The target is bacterial thioredoxin: MAVLNLTKDNFQSEVMEADVPVIVDFWAAWCGPCKMLSPILEEIAKEANGSIKVGKVNIDDEMELAAQYSIMAVPAVMVVKHGEIAAAAVGFRPKEEILKLLEKPEKQ

The starting nanobody, numbered sequentially along its chain, is: EVQLVESGGGLVQPGRSLTLSCAASGFTVSTYGMGWYRQAPGKQRELVAAIRSDRTIYADSVKGRFTISRDNAKNSIYLQMNSLRPEDTALYYCAAARDGGTEEYWGQGTQVTVSS

Computed backbone of the complex, before any changes:
Amino acid sequence: MAVLNLTKDNFQSEVMEADVPVIVDFWAAWCGPCKMLSPILEEIAKEANGSIKVGKVNIDDEMELAAQYSIMAVPAVMVVKHGEIAAAAVGFRPKEEILKLLEKPEKQ
Amino acid sequence: EVQLVESGGGLVQPGRSLTLSCAASGFTVSTYGMGWYRQAPGKQRELVAAIRSDRTIYADSVKGRFTISRDNAKNSIYLQMNSLRPEDTALYYCAAARDGGTEEYWGQGTQVTVSS
């Protein structure tokens, strides 16, 4: 499944209302570590084959959306399960650490 | 070490104004994304205002009443709060994060209480 471009207009339907876990990547074009994370997320999306959704939010275009979720810097990864934030991490993370975030239980 | 120290909170009557300050040490405020968040008892912490690369954002509930600003000479950000309402009562936090870093910094909070 392809990595989605998330905006304020589609975030609710693509992320908060999704039937599967969603990884949300907050990034910016000038951000070197974000560029290193991008291929890792593409690999996860490909391997998941629809069992996990992956989307990206450009925080310079969607600053209000990012601030709503307390994302003040990039890169940042947020995992949403059943409309609830299950995990978040600031800074670059290798694939294994991102997959461990998926294992976190959703907020009760 | 990085520190954020909020000040300026207090008890005020509805319709009055208050200015919050957040003094930063250990980093330069202009190189960080920064913001003001608030939390009322029993509620989730929510955005009030944020500043990043000279762009500002406000929660809908405070637009036109609150203004965030940055003073690089004093290494501080401010929140000017006008036309205060009882629903603005909350603990107000200053927050900062650096792009490419792995840490978020939060101040201890300063209480704002709006009541007659």

Every structure and outcome here is a prediction, with no binding experiment behind it.

We begin with R52->W in the binder's CDR2. The starting design has no reliable placement on the target, so we cannot say what R52 touches. Were the binder to take on this change, the predicted result would be a loss of binding. The tryptophan cannot be placed reliably either, so contacts offer no explanation.

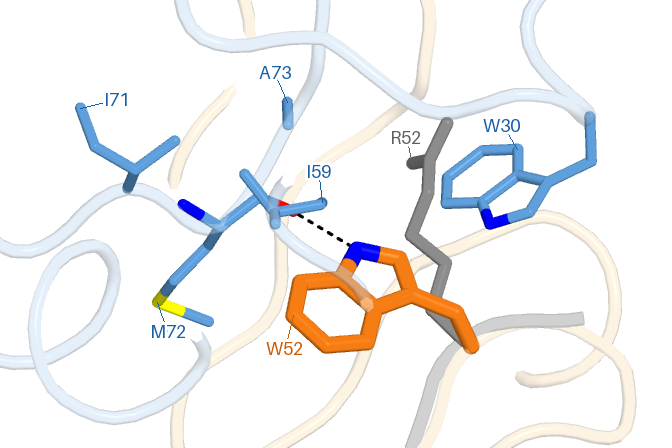
R52->W near target W30, I59, I71, M72 and A73, with the old binder overlaid on the new pose; the old side chain is gray, the new one orange and the target residues blue. Only one of the repeated predictions is pictured each time, with dashes for its possible hydrogen bonds; some don't hold up in repeat predictions, and the text doesn't count them.

Next, D99->R and G101->A reverse a charge and add a methyl group in CDR3, where the original contacts are unknown. The pair is predicted to be detrimental to binding. The complex remains uncertain, and we cannot separate the two effects.

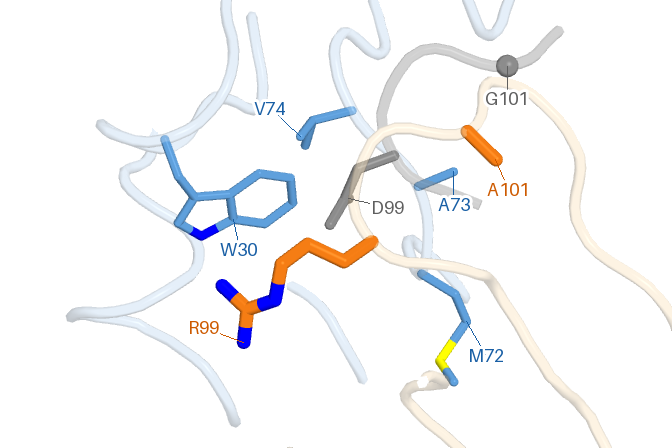
D99->R and G101->A, with target W30, M72, A73 and V74.

Now take Y58->F, which removes a hydroxyl in CDR2, together with R98->T, which removes a positive charge in CDR3. Neither old residue has known partners. With these changes, the modelled complex seems more loosely bound. Again there is no trustworthy geometry to tell us why.

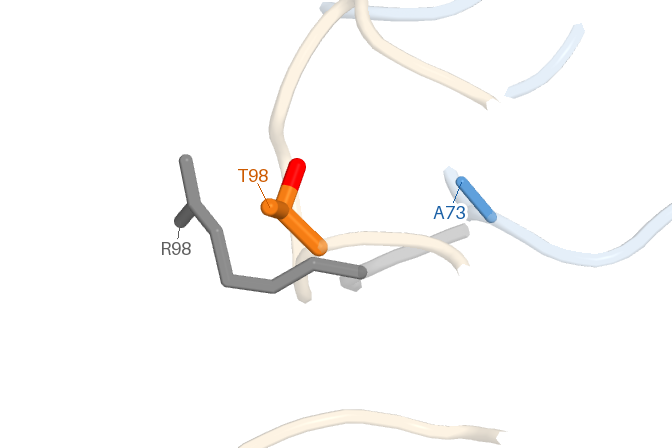
R98->T beside target A73.

R52->N and D99->I each replace a charged residue, one in CDR2 and one in CDR3, still with no contacts to guide us. This variant is expected to bind more loosely than the start. Its position is also unresolved, and either change could be responsible.

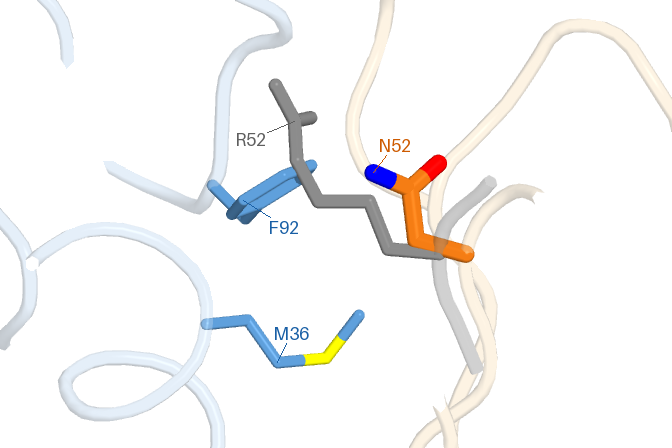
R52->N near target M36 and F92, with the old binder overlaid on the new pose.

S53->R puts a long, positive side chain in CDR2, in place of a serine whose partners are unknown. Its computed effect on binding is favorable, and this becomes the working design. We now have a credible complex, in which binder R53 rests against target W30. Arginine can lay its flat, charged end against an aromatic ring, which may help settle the binder here.

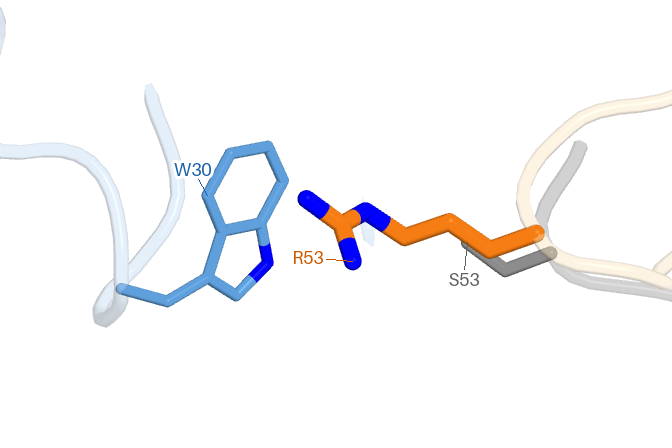
S53->R beside target W30.

Consider G33->L in CDR1 with G101->M in CDR3. Binder G33 grazes target M72, while G101 shares a backbone hydrogen bond with target G91. This variant is predicted to bind far less tightly than the working design. It has no dependable placement, perhaps because one or both glycine sites cannot accommodate a bulky hydrophobic group.

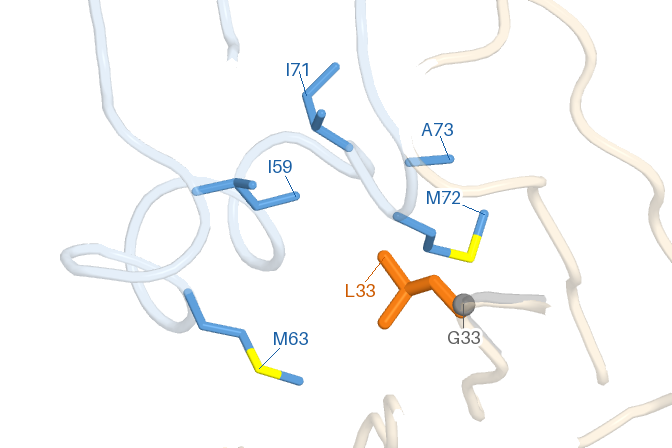
G33->L overlaid on the earlier pose, with target I59, M63, I71, M72 and A73.

We return to R52->W, now with R53 alongside. Binder R52 lies against target W30, I59 and M63 and forms a salt bridge with target D60. Were the binder to take on this change, we would expect a large loss of binding. The complex becomes uncertain, plausibly because the salt bridge goes and the rigid ring finds no compensating fit in this setting.

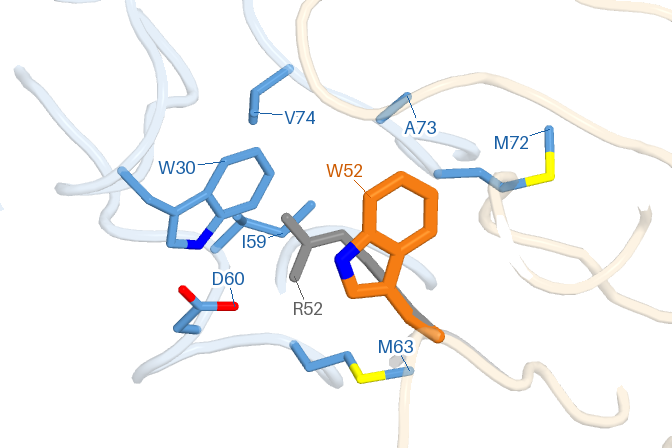
R52->W overlaid on the earlier pose, with target W30, I59, D60, M63, M72, A73 and V74.

G101->S alters just the CDR3 glycine whose backbone bonds to target G91. Applied to this binder, it is predicted to harm binding. No clear arrangement survives. Glycine allows backbone angles that other residues resist, so even serine may disturb the loop's shape.

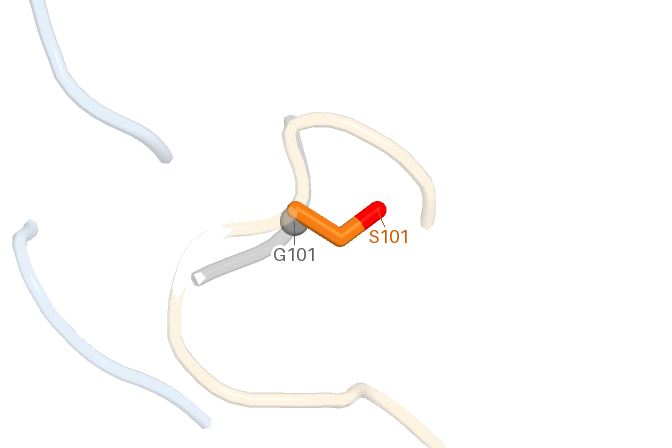
G101->S, with no target residue near enough to be drawn.

The next variant combines G101->I, at that same hydrogen-bonded position, with T102->S, where the threonine brushes target V90, G91 and R93. The modelled complex seems much more loosely bound. Its contacts cannot be assigned. A branched residue at 101 could strain the loop, although the change at 102 may contribute too.

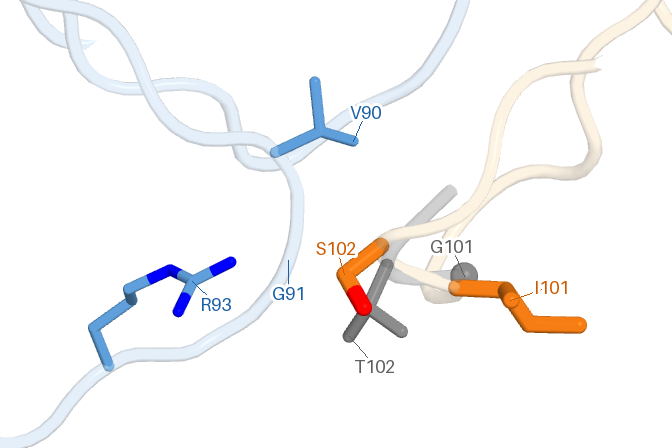
G101->I and T102->S, with target V90, G91 and R93.

Staying in CDR3, we come to D99->V. The aspartate sits against target W30 and A73 and hydrogen-bonds to the backbone of V74. Once valine is in place, the binder is predicted to hold the target far more loosely. The docking is now doubtful. Valine is similar in size, but its side chain cannot hydrogen-bond, which suggests that the polar link matters.

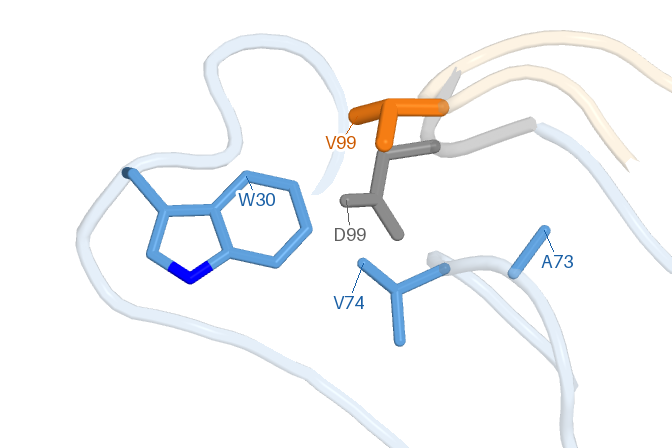
D99->V, with target W30, A73 and V74.

G35->S adds a small polar side chain to a CDR1 glycine in faint contact with target M72. The computed effect is strongly unfavorable. The binder no longer has a well-defined position; serine may crowd the space around the methionine or disturb the nanobody's own packing.

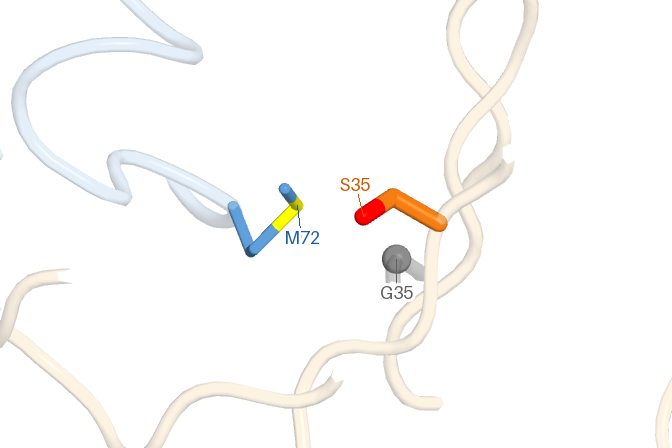
G35->S beside target M72.

Now R52->W comes paired with R53->I. Both binder arginines touch target W30, and R52 also reaches target I59, M63 and D60. This variant is expected to bind much less tightly than the working design. We have no reliable new contacts, but two hydrophobic replacements apparently fail to make up for what the arginines supply.

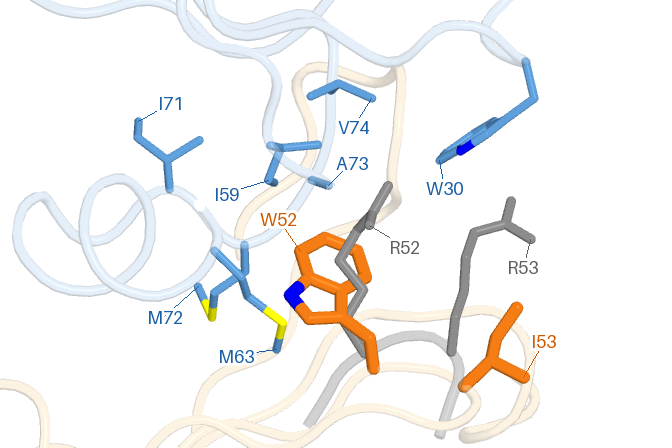
R52->W and R53->I overlaid on the earlier pose, with target W30, I59, M63, I71, M72, A73 and V74.

Another variant pairs R52->W with G33->N. It replaces the arginine that bridges to target D60 and the glycine that skims target M72. Were the binder to take on both, the predicted result would be improved binding, so both join R53 in the working design.

Binder N33 hydrogen-bonds to the backbone of target M72, and W52 nestles among target I59, M63, A66, I71, M72 and A73, a hydrophobic patch suited to a large ring. Binder Y37, A97 and W106 gain packing against M72, while Y37 loses a hydrogen bond to the backbone of target A67. Since tryptophan without N33 fares poorly, the asparagine may position the binder so that the ring fits. We have not seen G33->N alone.

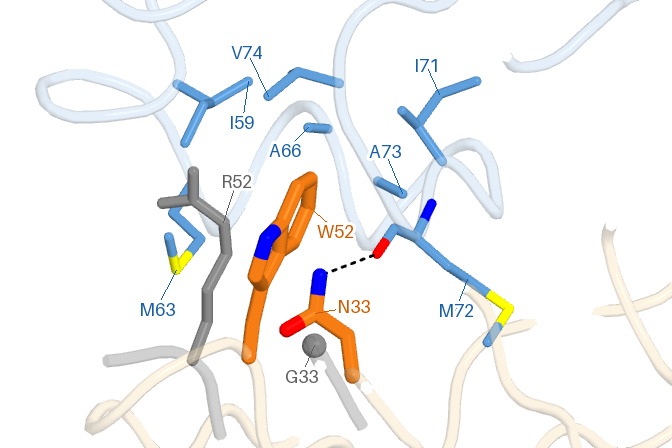
G33->N and R52->W, with target I59, M63, A66, I71, M72, A73 and V74.

R55->E reverses a charge in CDR2, where the arginine leans on target M63 and hydrogen-bonds to the backbone of target D60. It is predicted to be highly detrimental to binding. The placement becomes unreliable. Glutamate cannot donate that hydrogen bond, and the target's acidic D60 and E64 probably repel it.

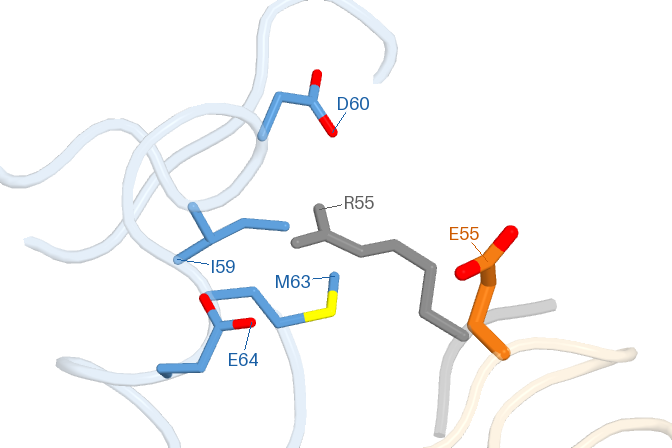
R55->E overlaid on the earlier pose, with target I59, D60, M63 and E64.

E104->I exchanges a charged CDR3 residue lying against target V90 for a hydrophobic one. With this change, the modelled complex seems much more tightly bound, and we carry it forward. I104 touches the same valine, likely a better match because no charge has to shed water against a nonpolar surface.

The interface also shifts elsewhere. Binder Y37 and L47 gain hydrogen bonds to target S70, and L47 packs against it too. Binder I57 loses its packing with target E64, as do A95 and A97 with target M72. The benefit may therefore extend beyond the local contact.

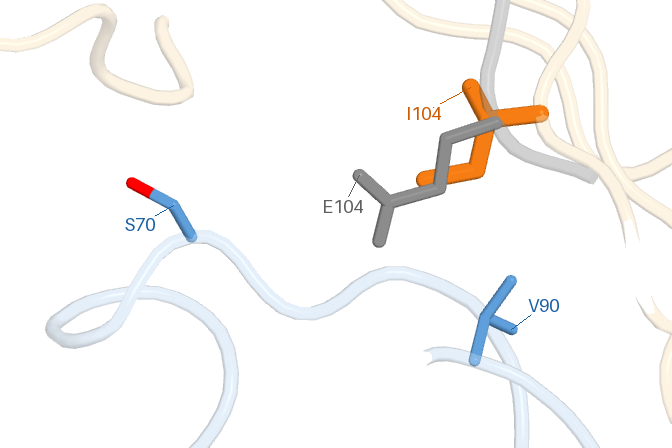
E104->I, with target S70 and V90.

W52->S shrinks the binder residue that now spans target I59, M63, A66 and I71 through V74. With serine there, the binder is expected to bind far more loosely. No convincing complex remains, presumably because a small polar group cannot cover that broad hydrophobic patch.

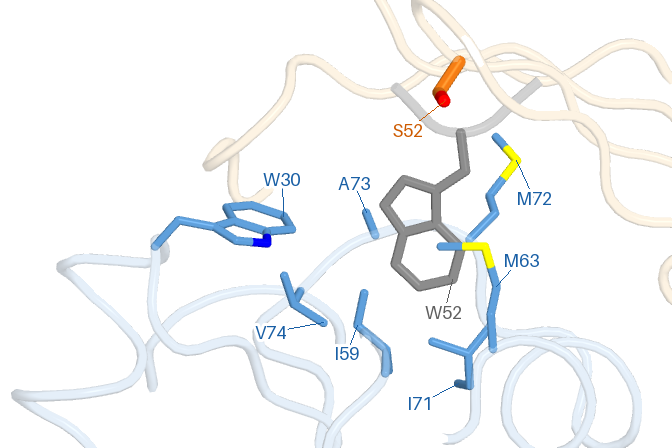
W52->S overlaid on the earlier pose, with target W30, I59, M63, I71, M72, A73 and V74.

The best design overall carries G33->N, R52->W, S53->R and E104->I. Its interface is modelled with confidence, and it is predicted to bind far better than the start.

Its sequence is: EVQLVESGGGLVQPGRSLTLSCAASGFTVSTYNMGWYRQAPGKQRELVAAIWRDRTIYADSVKGRFTISRDNAKNSIYLQMNSLRPEDTALYYCAAARDGGTEIYWGQGTQVTVSS

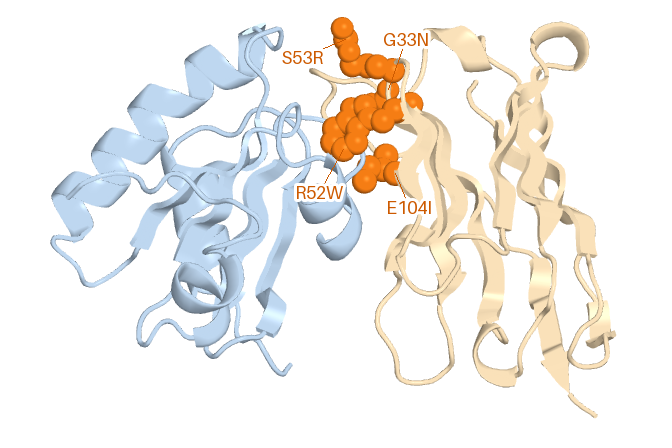
The whole final complex, with the target pale blue, the binder pale orange and the side chains that differ from the start as orange spheres.

So what does this thioredoxin want? The predictions favor a binder that covers its hydrophobic surface while hydrogen-bonding to its exposed backbone. At the center is tryptophan at binder position 52, favored only when accompanied by N33, which bonds to the backbone of target M72. Around it, they favor arginine at 53 against target W30 and a hydrophobic isoleucine at 104 against target V90. Binder D99 and G100 hold the backbone of target V74, R55 and I57 cover target M63, and framework residues Y37 and L47 engage target S70. Binder K63 forms a salt bridge with target E64, although the binder's own D60 puts a like charge nearby.

The predictions argue against serine at 52, a negative charge at 55, and giving up the aspartate at 99. They also favor keeping glycine at 35 and 101, where even serine is expected to weaken binding.